# Design review: a minibinder against barnase inhibitor

The target is barnase inhibitor: MTLYWRQEVFDRTVERLREQHFAVVEVDASGWTTVDAMHQDLAVALDFPDYYGHNLDALNDCLRDVVAGEYGVPADSVGFVLAFTHYDRFARGCPREAQIVLDILADHGRAAAVRRQRVLGLVQSDDPEITFEPVGATGVEWNPAEWLRSRRRP

Starting binder: SLLETAKALFRKFLMMIYNGADAKDVMSVGNQLLSTVRAADVATKEMIRSALQRTMEELQDKYPDFDEKIEQWFEKNGIDMVDVFEELHMALIT

A model of the two together, with the target as the first chain:
Amino acid sequence: MTLYWRQEVFDRTVERLREQHFAVVEVDASGWTTVDAMHQDLAVALDFPDYYGHNLDALNDCLRDVVAGEYGVPADSVGFVLAFTHYDRFARGCPREAQIVLDILADHGRAAAVRRQRVLGLVQSDDPEITFEPVGATGVEWNPAEWLRSRRRP
Amino acid sequence: SLLETAKALFRKFLMMIYNGADAKDVMSVGNQLLSTVRAADVATKEMIRSALQRTMEELQDKYPDFDEKIEQWFEKNGIDMVDVFEELHMALIT
């Protein structure tokens, strides 16, 4: 799970992942002023079934199906990437849910790695000071190109 | 271990840059770091990533001009710093 402040750095990671044949699904979180808006956008972006209940248990189940190749991404990709832009509004308005979304995605990433599959999360934020709790045993931390503190300035 | 090797190589890489080492020698150490990271499994890569970030933070805290010296070195040598760190990132996540 990787944080990005600068759009340029985020775009370079997405470009390189696509060059390596990852299925990258980019989702703009700027309109996620409610939890329901998040569920609606993810359901559209990942082709969730029509009976999708807008809740975190349903999200977990549907992401399992996406990772398994049931829908939402090409079955022949080398891996799956869920990439959020402007995640800071959602994190500010819905901090519990914003954390749990990352927890769920990271859990699927660990399960996929056992199967030699890569499932990655990218989180771009317009807030250079955004932080999250660890997702399991690992942190939600900045891309190495953003580790220089002078690079993360408004 | 791959973890301890990666930590040592990254510290060496950054300190060579900070001290103004020749670009050929710096990039040789950088390539050794990339080889070490690429050999690690997913769980070890996550541990390496956290350890490298802590190494960066320790050096930034120890040397007030650290970021400036790193940026100046890349500029002076005509090397795109974002590309170098992005290559490290790609090795860590794939």
């Amino acid at each position: 799970m990787t944080l990005y402040w600068r759009q340029e750095v985020f775009d370079r990671t997405v470009e390189r992942l696509r060059e390596q044949h990852f299925a990258v699904v980019e989702v703009d979180a700027s309109g996620w002023t409610t939890v329901d808006a998040m569920h609606q956008d993810l359901a559209v972006a990942l082709d969730f079934p029509d009976y999708y209940g807008h809740n975190l248990d349903a999200l977990n189940d549907c992401l399992r199906d996406v990772v398994a190749g049931e829908y939402g991404v090409p079955a022949d990709s080398v891996g799956f990437v869920l990439a959020f832009t402007h995640y800071d509004r959602f994190a500010r308005g819905c901090p519990r849910e914003a954390q749990i979304v990352l927890d769920i995605l990271a859990d699927h990433g660990r399960a996929a790695a056992v199967r030699r599959q890569r499932v990655l999360g990218l989180v771009q934020s317009d807030d250079p000071e955004i932080t999250f709790e660890p997702v399991g045993a690992t942190g939600v931390e900045w891309n190495p190109a953003e580790w220089l503190r002078s690079r993360r300035r408004p | 271990s791959l973890l301890e090797t990666a930590k040592a190589l990254f510290r060496k890489f950054l300190m060579m840059i900070y001290n103004g080492a020749d670009a050929k020698d710096v990039m040789s150490v950088g390539n050794q770091l990339l080889s070490t990271v690429r050999a690690a499994d997913v769980a070890t890569k996550e541990m390496i990533r956290s350890a490298l970030q802590r190494t960066m933070e320790e050096l930034q805290d120890k040397y007030p001009d650290f970021d400036e010296k790193i940026e100046q070195w890349f500029e002076k040598n005509g090397i795109d710093m974002v590309d170098v760190f992005e290559e490290l990132h790609m090795a860590l996540i794939t």

All structures and outcomes here are model-based predictions, untested by experiment.

## Round 1: H to A at position 89

Binder H89, in helix 5, touches target T2, N143 and P144 and hydrogen-bonds to Y4 and N143. The takeaway for alanine is that predicted binding improves, and this variant becomes the parent. A89 keeps only the P144 contact, while binder I70 replaces E71 against target L148. Histidine may cost more in crowding or polar burial than its hydrogen bonds repay.

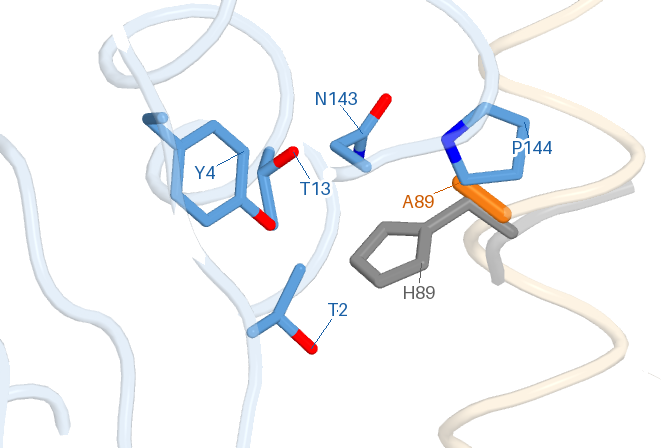
H (gray) to A (orange) at position 89, with target T2, Y4, N143 and P144 in blue. The close-ups each come from a single predicted structure, whose polar contacts are dashed; only those that persist from model to model count as bonds in the text.

## Round 2: R to H at position 49, V to D at position 82

In helix 3, binder R49 lies against target E141 and hydrogen-bonds to the backbone of M1, E141 and W142. In helix 5, V82 touches target R12. Under these mutations, predicted binding is better, and both enter the parent.

H49 keeps the E141 contact and W142 bond and reaches target W147, while binder S50 and Q53 gain contacts with E141 and W142, respectively. D82 forms salt bridges with target R6, R12 and R151, despite nearby E8, though binder D80 and D83 lose bridges. A compact ring and better charge matching could both help, but neither is tested alone.

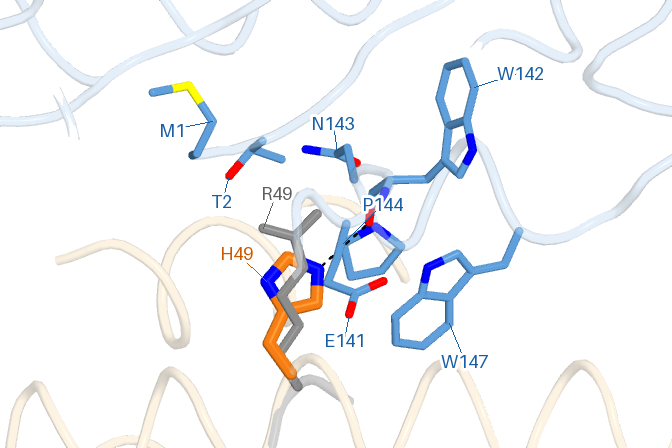
R to H at position 49, with target E141, W142 and W147.

## Round 3: D to L at position 67, I to E at position 70

Both helix 4 residues touch target L148, and D67 hydrogen-bonds to the target backbone at R149 and S150. The variant yields parity in predicted affinity, so the parent stays. L67 contacts L148 and R149, while E70 has no steady partner. The leucine's packing may offset the lost interactions.

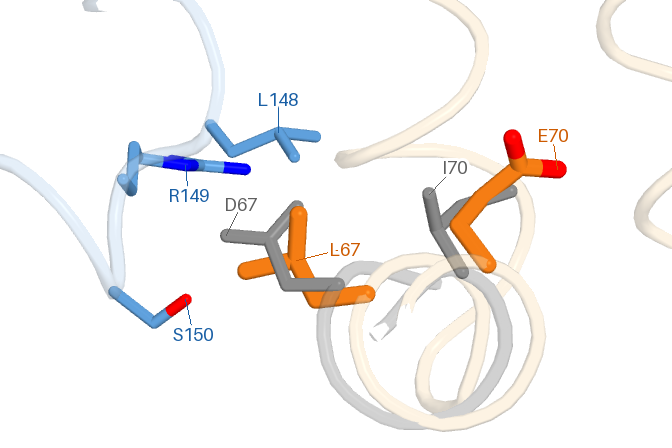
D to L at position 67 and I to E at position 70, with target L148, R149 and S150.

## Round 4: H to V at position 49, F to I at position 85

Binder H49 engages target E141, W142 and W147, and F85, in helix 5, covers target P144 and A145. Predicted binding moves downward, and the pair is dropped. V49 retains only E141, whereas I85 keeps its partners. This suggests a cost at position 49, though losing the F85 ring could also matter.

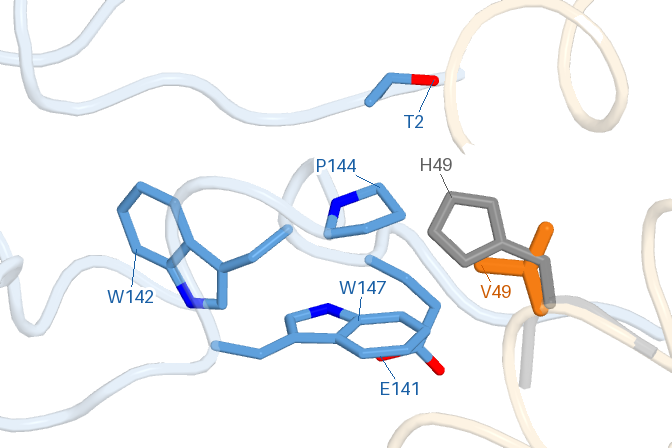
H to V at position 49, with target E141, W142 and W147.

## Round 5: V to L at position 42, M to P at position 81

V42, in helix 3, meets target A113 and R118, and M81, in helix 5, meets target L148 and R151. Predicted binding holds steady, and the parent stays. Both replacements keep those partners, and binder D80 gains a bridge to R151. Proline is probably tolerated because it sits at the start of the helix.

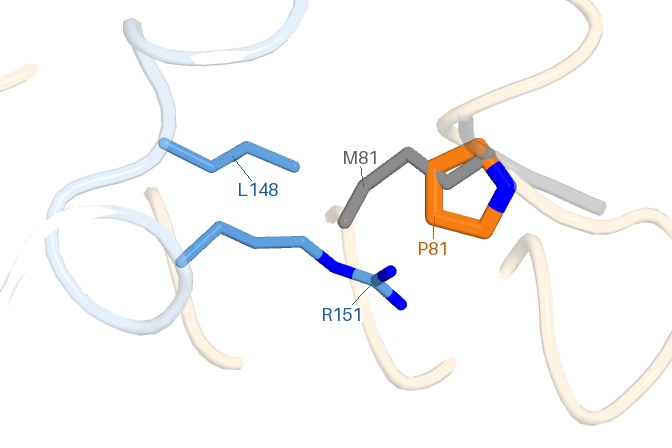
M to P at position 81, with target L148 and R151.

## Round 6: E to D at position 57

Binder E57, in helix 3, only grazes target R149. Under this mutation, modelled binding is unaffected, and the parent stands. D57 forms a salt bridge with R149, but binder R54 and E71 lose theirs with target E141 and R151, perhaps cancelling the benefit.

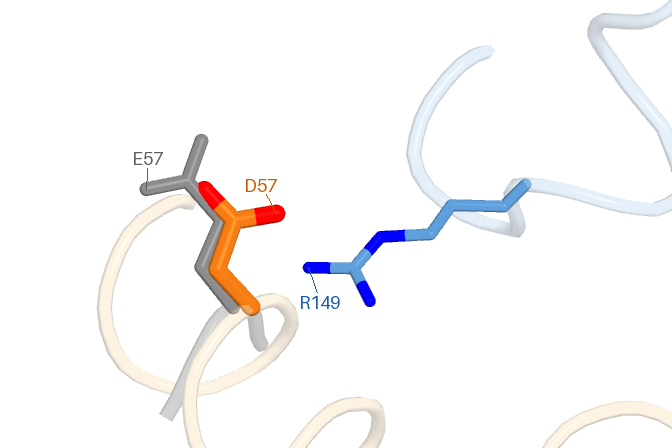
E to D at position 57, with target R149.

## Round 7: E to F at positions 71 and 86

E71, in helix 4, hydrogen-bonds to target S150 and pairs with R151. E86, in helix 5, touches target V9 and A145 and pairs with R12. Predicted affinity is level with the parent's, and neither mutation is kept. F71 rests on target L148, S150 and R151, and F86 on target R12, T13 and R16. Added packing may compensate for the lost salt bridges.

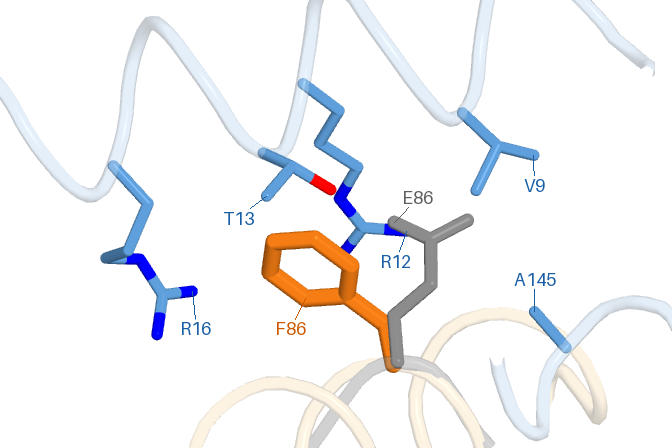
E to F at position 86, with target R12, T13 and R16.

## Round 8: D to E at position 61

Binder D61, in helix 3, forms a salt bridge with target R149. Computed binding moves in neither direction, so D61 stays. The longer E61 finds no lasting contact, suggesting that this bridge contributes little.

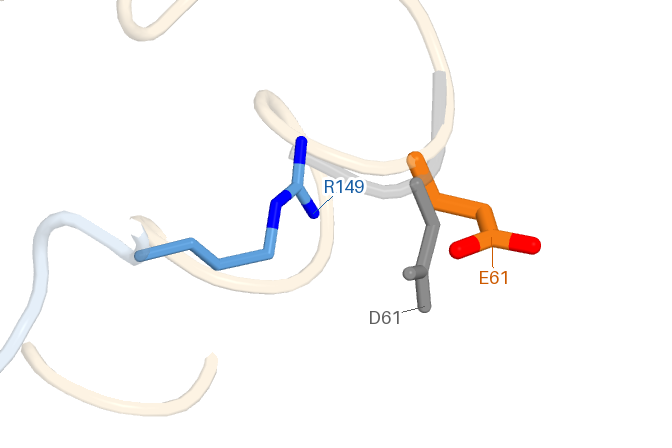
D to E at position 61, with target R149.

## Round 9: E to Q at position 87

Binder E87, in helix 5, pairs with target R16. The takeaway is that predicted binding holds steady, leaving the parent in place. Neutral Q87 disengages while binder E86 takes up a bridge to R16, so neighbouring acids may cover for each other.

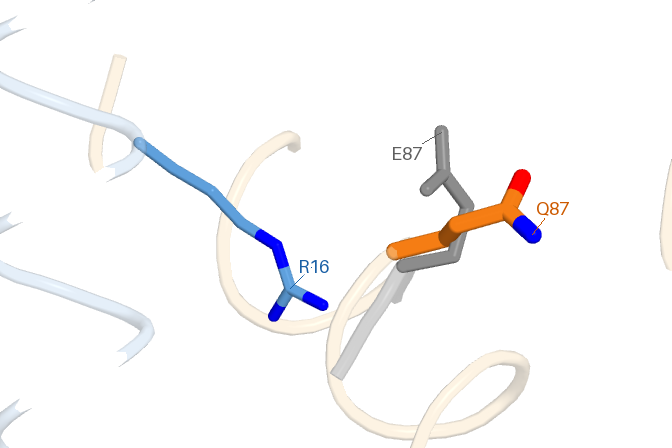
E to Q at position 87, with target R16.

## Round 10: V to A at position 42, D to E at position 83

Binder V42 contacts target A113 and R118, while D83, in helix 5, has no steady partner. With these mutations, expected binding is about the same, and neither is adopted. A42 only brushes its partners and E83 remains unengaged. Bulk at position 42 appears dispensable.

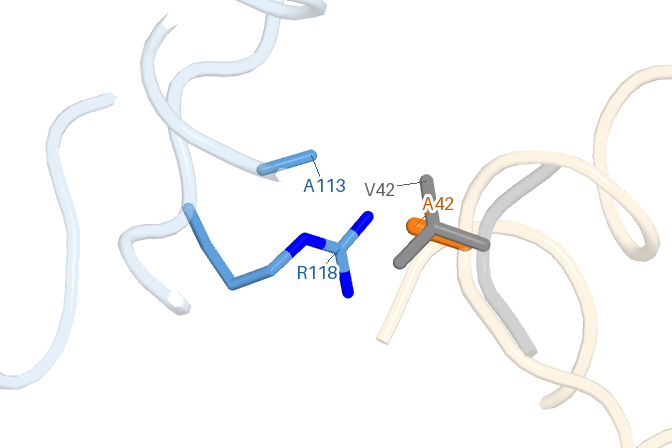
V to A at position 42, with target A113 and R118.

## Round 11: M to V at position 81

Binder M81 sits against target L148 and R151. The variant gives parity in predicted affinity, so methionine stays. V81 keeps both partners, and binder F85 reaches target W147. As with proline, a smaller nonpolar residue seems sufficient.

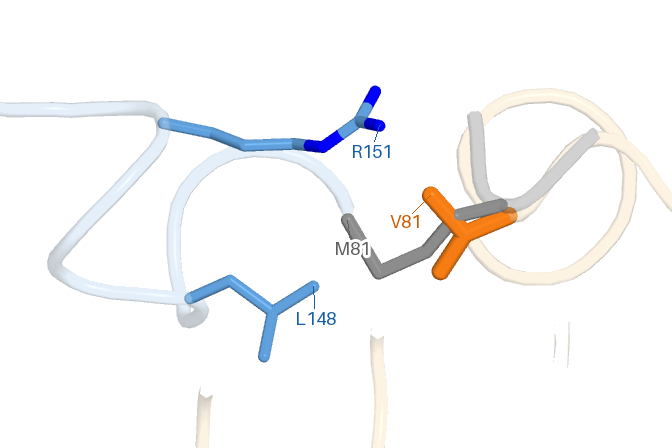
M to V at position 81, with target L148 and R151.

## Round 12: S to R at position 50

Binder S50, in helix 3, touches and hydrogen-bonds to target E141. The direction for predicted binding is downward, and serine stays. Despite its positive charge, R50 touches E141 without a salt bridge or hydrogen bond. Binder R54 also loses its bridge to E141, but other rounds tolerate that, so arginine's bulk or the missing serine bond is the likelier cause.

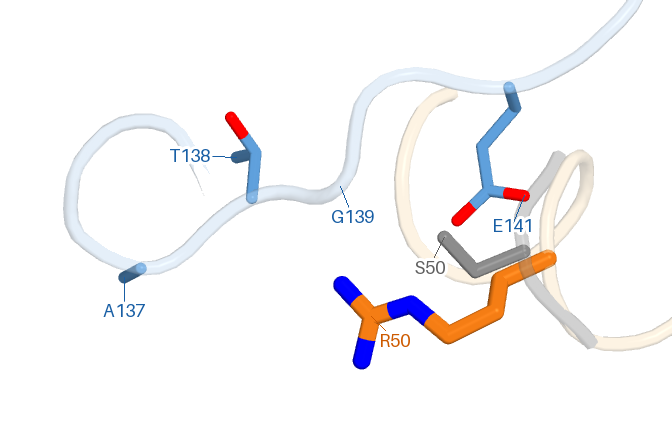
S to R at position 50, with target T138, G139 and E141.

## Round 13: E to H at position 71, T to Q at position 94

Binder E71 engages target S150 and R151. The terminal T94 touches target F22 and uses its backbone to hydrogen-bond to R118. Modelled binding holds steady, and the parent is retained. H71 keeps the S150 bond and touches R151, while Q94 bonds to target Q20 instead. Both sites seem to accept alternative contacts.

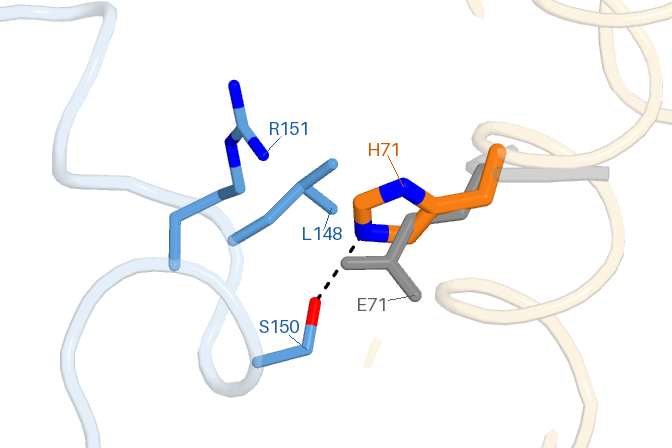
E to H at position 71, with target S150 and R151.

## Round 14: Q to E at position 60, E to Q at position 86

Q60, in helix 3, hydrogen-bonds to the backbone of target W147 and touches R149. Binder E86 contacts target V9, R12 and A145. Under this pair, predicted binding is unaffected, and the parent stays. E60 bonds to the side chain and backbone of R149, and Q86 hydrogen-bonds to target T13, N143 and the V9 backbone. These gains may balance lost bridges to R12.

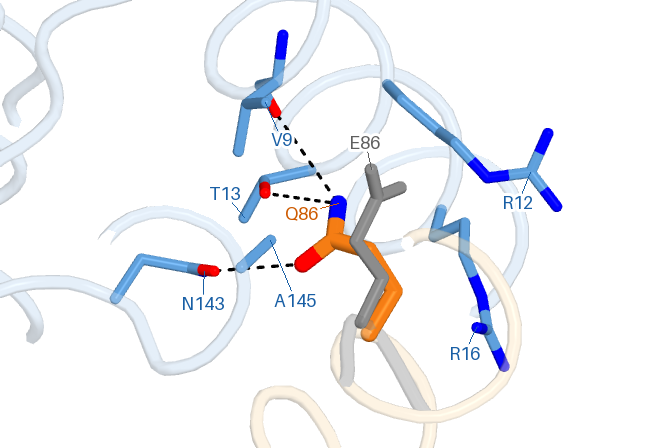
E to Q at position 86, with target V9, R12, T13 and N143.

## Round 15: Q to F at position 60, M to N at position 90

Binder Q60 engages target W147 and R149, and M90, in helix 5, lies against target R16 and L17. The variant brings a loss in predicted affinity and is set aside. F60 touches target W147, L148 and R149 without hydrogen bonding, and N90 trades L17 for a bond to target Q20. Lost polarity at position 60 or lost hydrophobic packing at position 90 could be responsible.

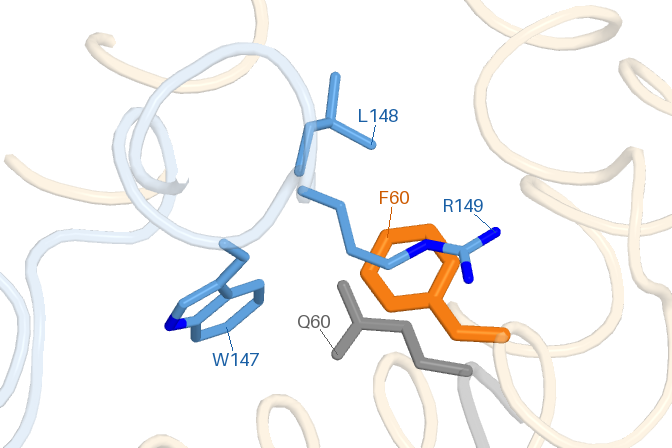
Q to F at position 60, with target W147, L148 and R149.

## Round 16: Q to D at position 60

The parent's Q60 bonds to the backbone of target W147 and touches R149. Predicted binding shows no clear shift, so glutamine stays. D60 exchanges that bond for a salt bridge to R149. As with glutamate, another polar interaction appears able to substitute.

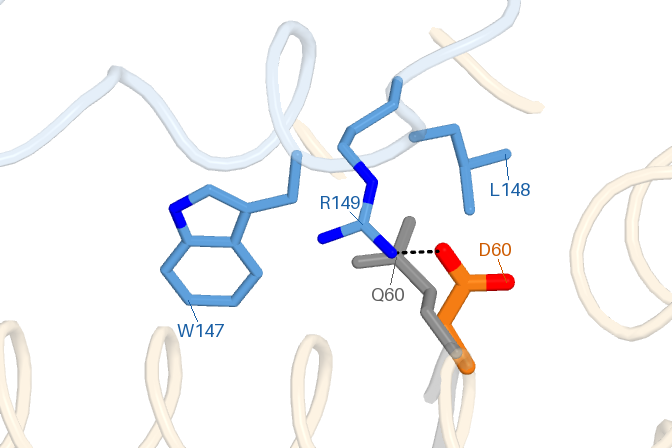
Q to D at position 60, with target W147, L148 and R149.

## Round 17: D to E at positions 61 and 67

Binder D61 pairs with target R149, while D67 touches target L148 and bonds to the backbone of R149 and S150. The takeaway is steady predicted binding, and neither mutation is kept. E61 again disengages, while E67 preserves the backbone bonds and adds a bond to the S150 side chain. This region appears tolerant of longer acids.

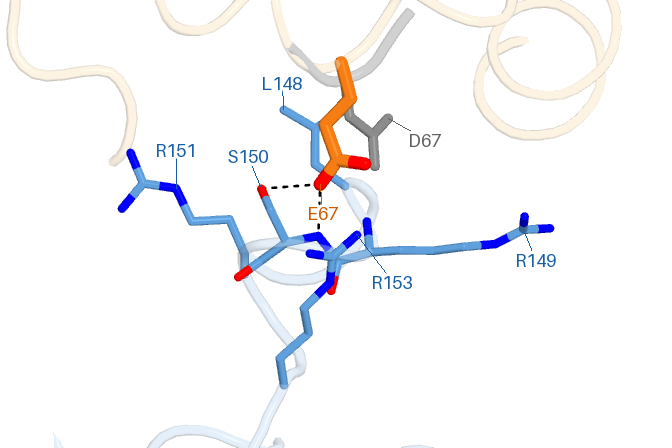
D to E at position 67, with target L148, R149 and S150.

## The best design and what the target wants

The round 2 variant ranks best, with predicted binding far better than the start. It carries H to A at position 89, R to H at position 49 and V to D at position 82.

Final binder: SLLETAKALFRKFLMMIYNGADAKDVMSVGNQLLSTVRAADVATKEMIHSALQRTMEELQDKYPDFDEKIEQWFEKNGIDMDDVFEELAMALIT

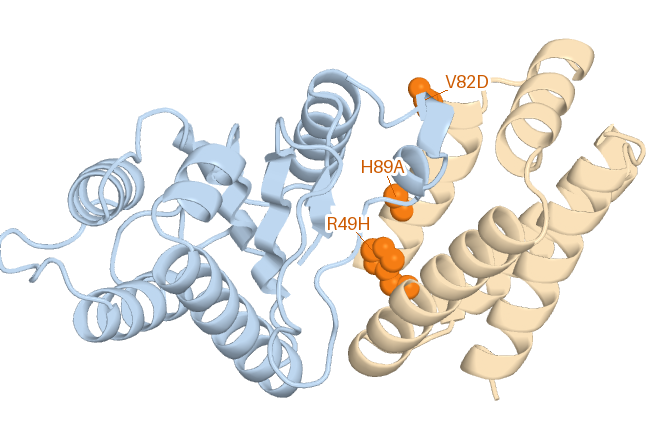
The final complex, with the target pale blue, the binder pale orange and the mutated side chains as orange spheres.

The modelled interface centres on target E141 to R151. Binder F10, L52, Q53 and M56 surround target W147, and binder F85, L88, A89 and L92 cover target P144, though most of these positions are never varied. The predictions favor small, nonpolar alanine over histidine at position 89, the only gain isolated to one mutation. They also favor, as a pair, histidine at position 49 against target W147 and an acid at position 82 among target R6, R12 and R151.

The predictions support keeping a small hydrogen-bonding residue at position 50, beside target E141, and avoiding arginine there. On the weaker evidence of paired mutations, they favor rings at positions 49 and 85, a polar residue at 60 and a hydrophobic one at 90. Binder positions 42, 57, 61, 67, 70, 71, 81, 83, 86, 87 and 94 tolerate the changes tried without benefit, and extra salt bridges to target R149 bring no predicted gain.